# Mutating a minibinder against a pyridoxamine 5'-phosphate oxidase domain protein

An arginine stood out at the modelled binding site, offering its backbone for hydrogen bonding and its long side chain for packing amid a leucine-rich surface. It belongs to the target, a pyridoxamine 5'-phosphate oxidase N-terminal domain-containing protein from Betaproteobacteria.

Target sequence: MNIAIEDAVALLHEAPHGTLATYSATLSGYPYATGVPYVTDAHHRPVLCISRLAEHTKNLLADPRASLFVAHPGTADIQAAPRLTLTGEVEPFEPPLDFLERYLRYQPGARELLVLDFIFLRLNPLQTRVIEGIGRMGWLSREDWAALPVVPHSEETALVNLAVQHMRPDVRLLGIDCYGMDLMVHGQRTRHRFADGPLHADALAEAVDRVAPTFGI

The starting design, an 88-residue minibinder: MKIKYSKESIKLLERLLKYLKKELKKFEKADSIEDFKFDFSEVLSEDELEKLLASFGVDYSDPEHYYEFASRTYKNVAKFLKEYYEKQ

Here is the predicted structure of the unmutated complex.
Amino acid sequence: MNIAIEDAVALLHEAPHGTLATYSATLSGYPYATGVPYVTDAHHRPVLCISRLAEHTKNLLADPRASLFVAHPGTADIQAAPRLTLTGEVEPFEPPLDFLERYLRYQPGARELLVLDFIFLRLNPLQTRVIEGIGRMGWLSREDWAALPVVPHSEETALVNLAVQHMRPDVRLLGIDCYGMDLMVHGQRTRHRFADGPLHADALAEAVDRVAPTFGI
Amino acid sequence: MKIKYSKESIKLLERLLKYLKKELKKFEKADSIEDFKFDFSEVLSEDELEKLLASFGVDYSDPEHYYEFASRTYKNVAKFLKEYYEKQ
């Protein structure tokens, strides 16, 4: 593979939304594409919070097969942009409170949706196509995804709470994983990659303590 | 649920409830659901409510989809606000 899995992880975390492709329940055999926000879980799988009344949700309840296309948000030329297509099946997801808090850090506009007729579906990767440029293309398997190091959401929450005490008010820490940290800086989503990632879980607290103050100036 | 809601969030949900109540009354006056014509003119003047309605991904141009949305969403919001104020 000419692509490191860390680059696919970074892309998934840097983008705030993607294009969801579903099988149309009303136009049999036709694809249906919509824009959706998402938030990754601890295994870096996209989780959707979508209305039971939306066409893409009705499609997924009839046929759970889907793909999510994500392109790097900083590039106007889609053919030059780093991009991926994550293909798999969605499953019902009953989010625990710590995931809901993570979801709202990444997608604060979802707060009101939680009282409405919205459900959570998690996309389980079967196969992912990654394109970073000519000669930098590859496929990631289900096994590649399963091998990613995990930070439980409760431990992430503790790290986030410690780190934000050292940051400027205009910087928001969204999440922490073994490869890096997601932030909002001047209203823009930004990812800080740890050097020589992935870090071992035991090393995360020290790394966060070292990195967080660099956003305090 | 332990998710906290600001006064602004509650006011937005109250505005949604009021809007949906008006729309459901219009359905009661129509001869059939197909005769109902939705009216977004009151909504387009309010950025937060428009964004909330847009989040559903519902085809508001289809009267049956709009009626399903309005009736289900009204019930959900009414239930939530009732429980919210009972816990205050």
């Amino acid at each position: 593979m000419n692509i490191a899995i860390e680059d696919a992880v970074a892309l998934l975390h840097e983008a705030p939304h993607g294009t969801l492709a579903t099988y149309s329940a009303t136009l049999s055999g036709y694809p249906y594409a919509t824009g959706v926000p998402y938030v990754t879980d601890a295994h870096h799988r996209p989780v959707l919070c979508i209305s039971r009344l939306a066409e893409h949700t009705k499609n997924l309840l009839a046929d759970p097969r889907a793909s999510l296309f994500v392109a790097h948000p900083g590039t106007a030329d889609i053919q030059a942009a780093p991009r991926l297509t994550l293909t798999g099946e969605v499953e019902p997801f009953e989010p625990p409170l710590d995931f809901l808090e993570r979801y709202l850090r990444y997608q604060p506009g979802a707060r009101e949706l939680l009282v409405l007729d919205f459900i959570f579906l998690r996309l389980n990767p079967l196969q992912t196509r990654v394109i970073e440029g000519i000669g930098r293309m590859g496929w990631l398997s289900r096994e590649d995804w399963a091998a990613l190091p995990v930070v439980p959401h409760s431990e992430e929450t503790a790290l986030v709470n410690l780190a934000v005490q050292h940051m400027r008010p205009d910087v928001r820490l969204l999440g922490i994983d073994c490869y890096g940290m997601d932030l909002m800086v001047h209203g823009q989503r930004t990812r800080h990659r740890f050097a020589d990632g992935p870090l071992h879980a035991d090393a995360l607290a020290e790394a966060v303590d070292r990195v967080a103050p660099t956003f305090g100036i | 649920m332990k998710i906290k809601y600001s006064k602004e969030s509650i006011k937005l949900l109250e505005r949604l409830l009021k809007y949906l109540k008006k729309e459901l009354k219009k359905f009661e006056k129509a001869d059939s659901i197909e005769d109902f014509k939705f009216d977004f003119s009151e909504v387009l003047s309010e950025d937060e409510l428009e964004k909330l309605l847009a989040s559903f991904g519902v085809d508001y141009s289809d009267p049956e989809h709009y009626y399903e949305f309005a009736s289900r969403t009204y019930k959900n919001v009414a239930k939530f606000l009732k429980e919210y104020y009972e816990k205050q």

All structures and binding outcomes described here were computed, not measured. Each mutant was made from, and compared with, the best design so far, called the template. Mutated residues always belong to the binder.

## Leu16→Phe/Glu68→Asp

Leu16, in helix 1, rested on target Leu116, while Glu68, in helix 3, lay against target Leu53. Changing both was predicted to be damaging. Phe16 still reached target Leu116, but the shorter Asp68 had no stable partner. Either lost reach or added bulk could have been responsible.

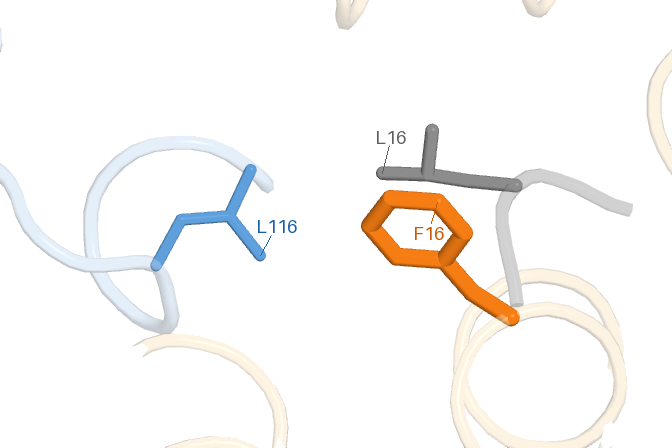
Leu16→Phe beside target Leu116, with the old side chain in gray, the new one in orange and the target in blue. Dashes in these pictures mark polar contacts in a single prediction; the text goes by what most predictions agree on, which may be fewer bonds.

## Thr73→Asn

Thr73, in helix 3, only grazed target Leu116. Its replacement was predicted to be advantageous, and this mutant became the template. Asn73 packed against that leucine and hydrogen-bonded to the backbone of target Asp117. Its amide probably reached a polar group that the shorter threonine could not.

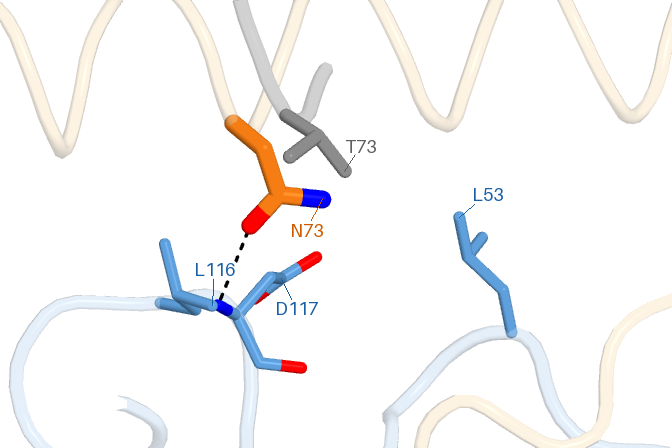
Thr73→Asn with target Leu53, Leu116 and Asp117.

## Ser55→Leu

Ser55, in helix 2, sat against target Leu113. Leucine here was predicted to be damaging. It kept the same partner, so the contacts did not explain the result, although the larger side chain may have fitted poorly.

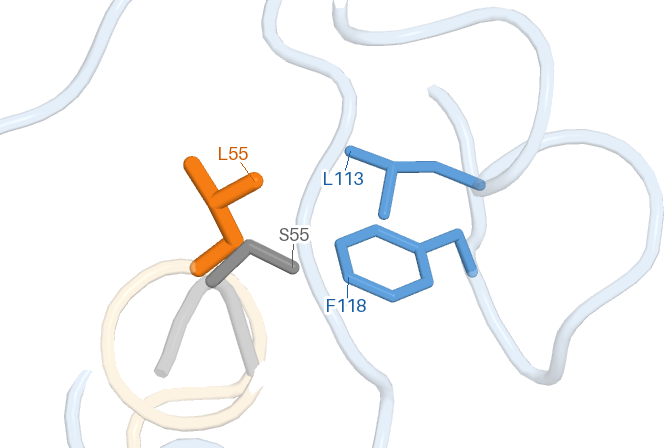
Ser55→Leu near target Leu113 and Phe118.

## Ile3→Phe/Leu52→Ile

Ile3, in the N-terminal loop, touched target Leu97, Leu104 and Arg111, and Leu52, in helix 2, met target Leu116. The pair was predicted to be damaging. Phe3 spread over target Leu97, Leu100, Leu104 and Leu114 but left the arginine, while Ile52 lost steady contact. The ring's new packing apparently did not offset these losses, though neither mutation was tested alone.

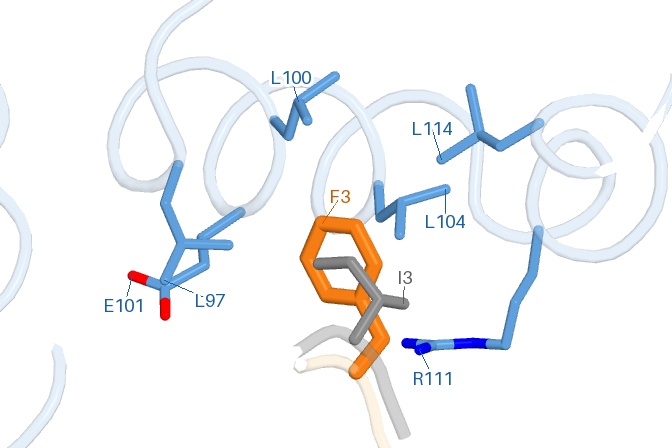
Ile3→Phe among target Leu97, Leu100, Leu104, Arg111 and Leu114.

## Tyr5→Gln/Val77→Ile

Loop residue Tyr5 hydrogen-bonded to the backbone of target Arg111 and lay across that residue and target Val115. Val77, in helix 3, brushed target Val115 and Leu116. This mutant was predicted to be severely damaging.

Gln5 preserved the hydrogen bond but no longer covered target Val115. Ile77 settled on target Leu116, which binder Leu16 ceased to touch. Removing the aromatic surface was one plausible cause, and disturbed packing around that target leucine was another.

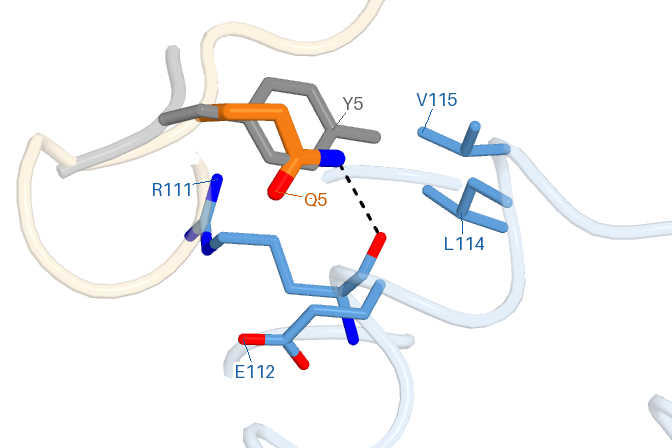
Tyr5→Gln with target Arg111, Glu112, Leu114 and Val115.

## Met1→Gly

Met1 had touched target Leu100 in the starting design but had no lasting contact in the template. Glycine was predicted to be tolerated, leaving the design about level, and was not carried forward. Gly1 only skimmed target Leu97, while binder Ile3 picked up target Leu100. The terminal side chain seemed dispensable.

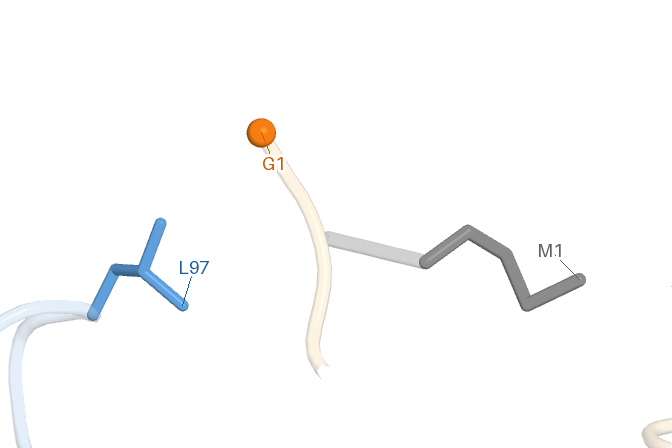
Met1→Gly near target Leu97, with the old binder laid onto the new pose.

## Ser55→Ala

This mutation removed the hydroxyl from Ser55, the neighbor of target Leu113. The change was predicted to be damaging. Ala55 made no steady contact with the target. Since leucine had also fared worse, serine's combination of small size and polarity probably suited this spot.

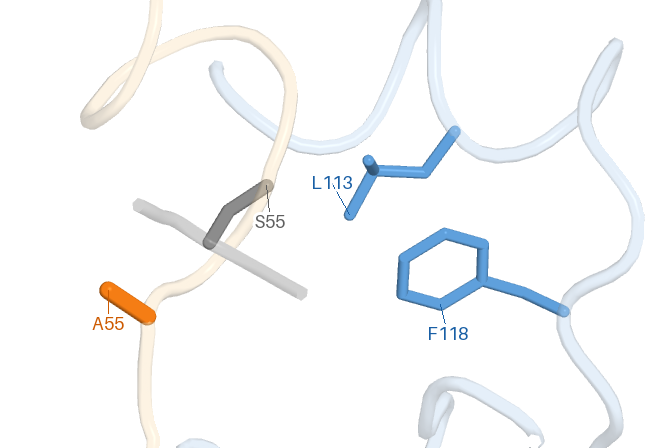
Ser55→Ala near target Leu113 and Phe118.

## Lys4→Leu/Phe80→Ile

Lys4, in the N-terminal loop, hydrogen-bonded through its backbone to target Arg111, and Phe80, in helix 3, leaned on target Val115. Together the mutations were predicted to be highly damaging. The binder could no longer be placed reliably, so no new contacts could be read. A backbone bond does not require lysine, which cast some suspicion on the lost ring, but either change could have unsettled the binder.

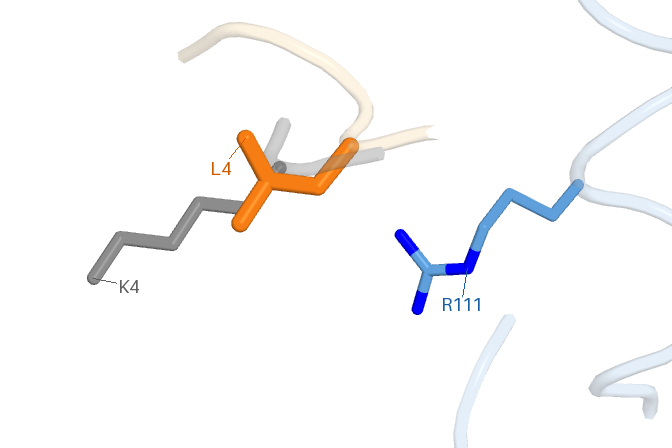
Lys4→Leu beside target Arg111.

## Phe69→His

Phe69, in helix 3, covered target Leu53. Histidine was predicted to be tolerated, with no clear gain, so the template stayed. His69 maintained the contact, suggesting that a smaller, more polar ring could do the same job. Binder Phe56 also exchanged its packing against target Ser51 for a backbone hydrogen bond.

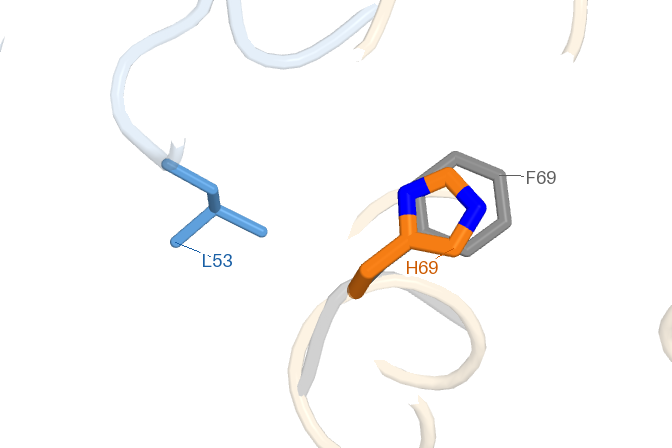
Phe69→His beside target Leu53.

## Phe69→Trp

The same phenylalanine over target Leu53 was next enlarged to tryptophan, a mutation predicted to be damaging. Trp69 still touched the leucine, and the contacts gave no clear cause. Taken with the histidine result, this suggested room for a single ring but a poorer fit for a fused pair.

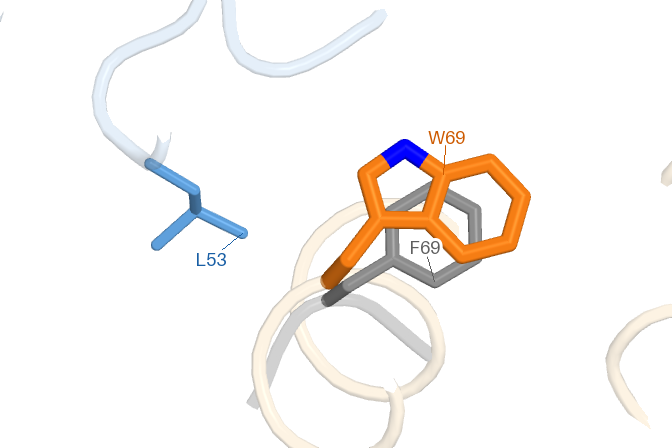
Phe69→Trp beside target Leu53.

## Leu13→Arg/Asn73→Glu

Leu13, in helix 1, nestled against target Glu112 and Val115. Asn73 touched target Leu116 and bonded to the backbone of target Asp117. The combination was predicted to be severely damaging, and no trustworthy binding arrangement emerged. Both mutations brought charge to a largely nonpolar patch, where shedding water would probably be costly, but their effects could not be separated.

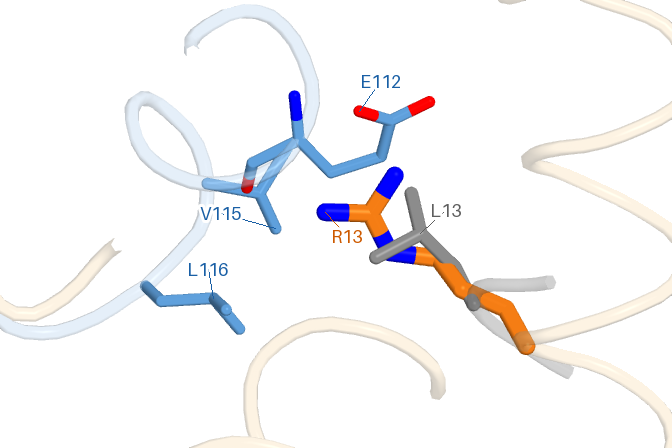
Leu13→Arg with target Glu112, Val115 and Leu116, the mutant laid onto the template's pose.

## Ile3→Leu/Asn76→Glu

Ile3 lay against target Leu97, Leu104 and Arg111, whereas Asn76, in helix 3, made only glancing contact with target Val115, Leu116 and Asp117. This mutant was predicted to be strongly damaging. Its position on the target was too uncertain to interpret. Glu76 might have been repelled by target Asp117, or leucine's different branching might have spoiled the loop's fit.

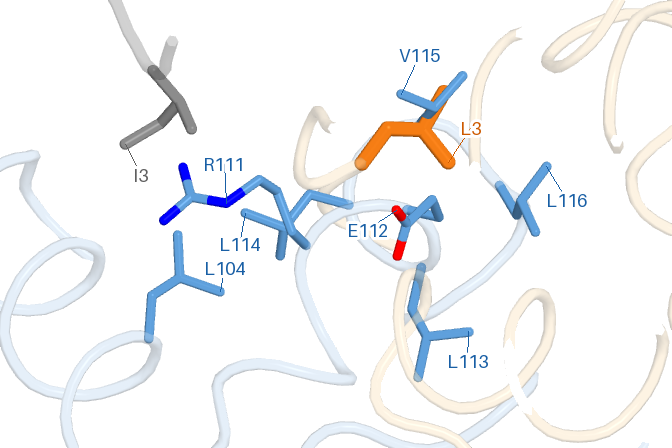
Ile3→Leu with target Leu104 and Arg111 through Leu116, the mutant overlaid on the template's pose.

## Leu52→Glu/Val77→Leu

Leu52 pressed on target Leu116, and Val77 lightly touched target Val115 and Leu116. Replacing both was predicted to be very damaging. Leu77 packed against target Leu116, while Glu52 left it, meeting target Gly109 and lying close to target Glu112. Repulsion between the glutamates was a likely cost. However, both mutants that enlarged Val77 fared badly, so crowding there could also have contributed.

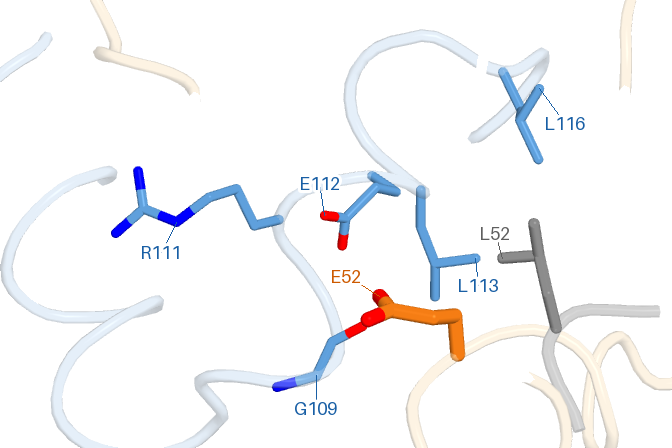
Leu52→Glu among target Gly109, Glu112, Leu113 and Leu116.

## Phe56→Val/Asn73→Thr

Phe56, in helix 2, contacted target Ser51, Leu116 and Phe118. Asn73, here returned to the original threonine, engaged target Leu116 and the backbone of target Asp117. The mutant was predicted to be advantageous and became the template.

Val56 touched only target Phe118. Thr73 packed against target Leu116 without the hydrogen bond, and binder Ile3 gained target Leu100. These contacts did not readily explain the gain, but the smaller valine may have let the binder seat more comfortably.

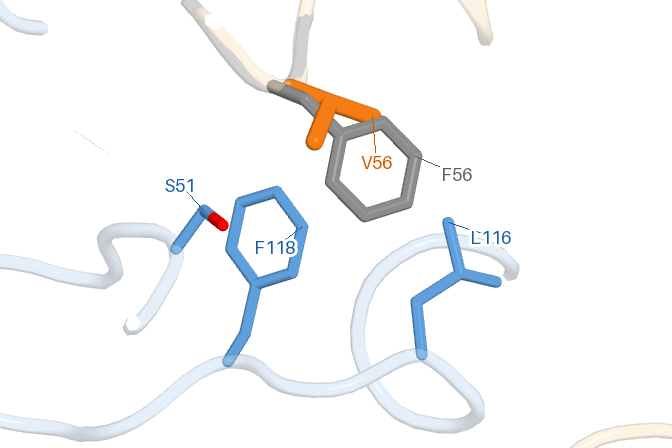
Phe56→Val with target Ser51, Leu116 and Phe118.

## Leu13→Asp

In the new template, Leu13 still rested on target Glu112 and Val115. Aspartate was predicted to be severely damaging, and the complex could not be modelled with confidence. A short, acidic side chain probably sacrificed nonpolar packing while repelling the target glutamate. The earlier mutant carrying Arg13 was also consistent with a need for nonpolar character here.

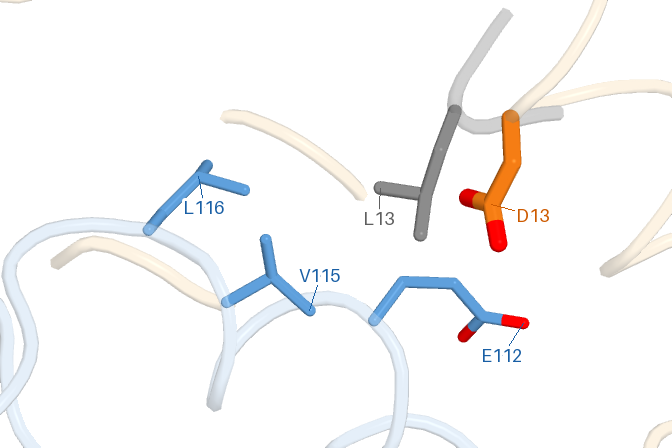
Leu13→Asp with target Glu112, Val115 and Leu116, the mutant superimposed on the template's pose.

## The final design: Phe56→Val

The best design overall: MKIKYSKESIKLLERLLKYLKKELKKFEKADSIEDFKFDFSEVLSEDELEKLLASVGVDYSDPEHYYEFASRTYKNVAKFLKEYYEKQ

This design had a confidently modelled interface and was predicted to be far better than the start. Because position 73 had reverted, Phe56→Val was the only net mutation and accounted for that difference. Asn73 was never tested alongside Val56.

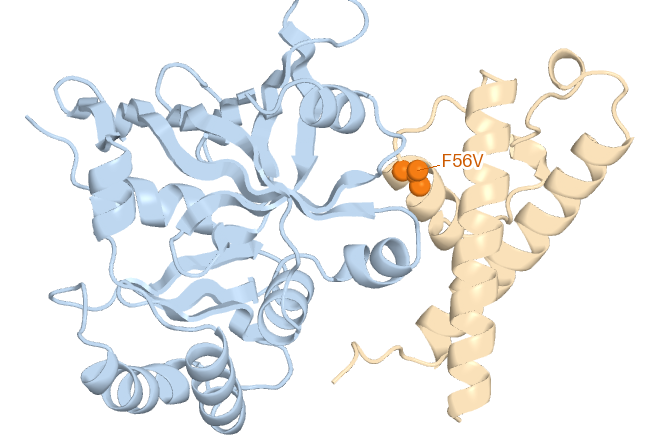
The final complex, with the target in pale blue, the binder in pale orange and the Phe56→Val side chain as orange spheres.

## What this target wants from a binder

The predictions favored mostly nonpolar coverage of the target stretch from Arg111 to Phe118. Binder Tyr5, Leu13 and Phe80 covered target Val115, binder Leu16 and Thr73 met target Leu116, and a compact valine at binder position 56 touched target Phe118. On the flanks, binder Ile3 lay on target Leu97, Leu100 and Leu104, and a single ring at binder position 69 suited target Leu53. Serine was preferred at binder position 55.

Polar contacts completed the favored interface. The binder's Lys4 backbone and Tyr5 hydrogen-bonded to target Arg111, its Ser9 to target Glu112 and its His65 to the backbone of target Leu53, while its Arg72 formed a salt bridge with target Asp117.

The predictions disfavored aspartate at binder position 13, leucine or alanine at 55, phenylalanine at 56 and tryptophan at 69. Less certainly, since the evidence came from paired mutations, they argued against removing the rings at binder positions 5 and 80, enlarging Val77, or adding acidic side chains at 52, 73 and 76, near the target's own acidic residues.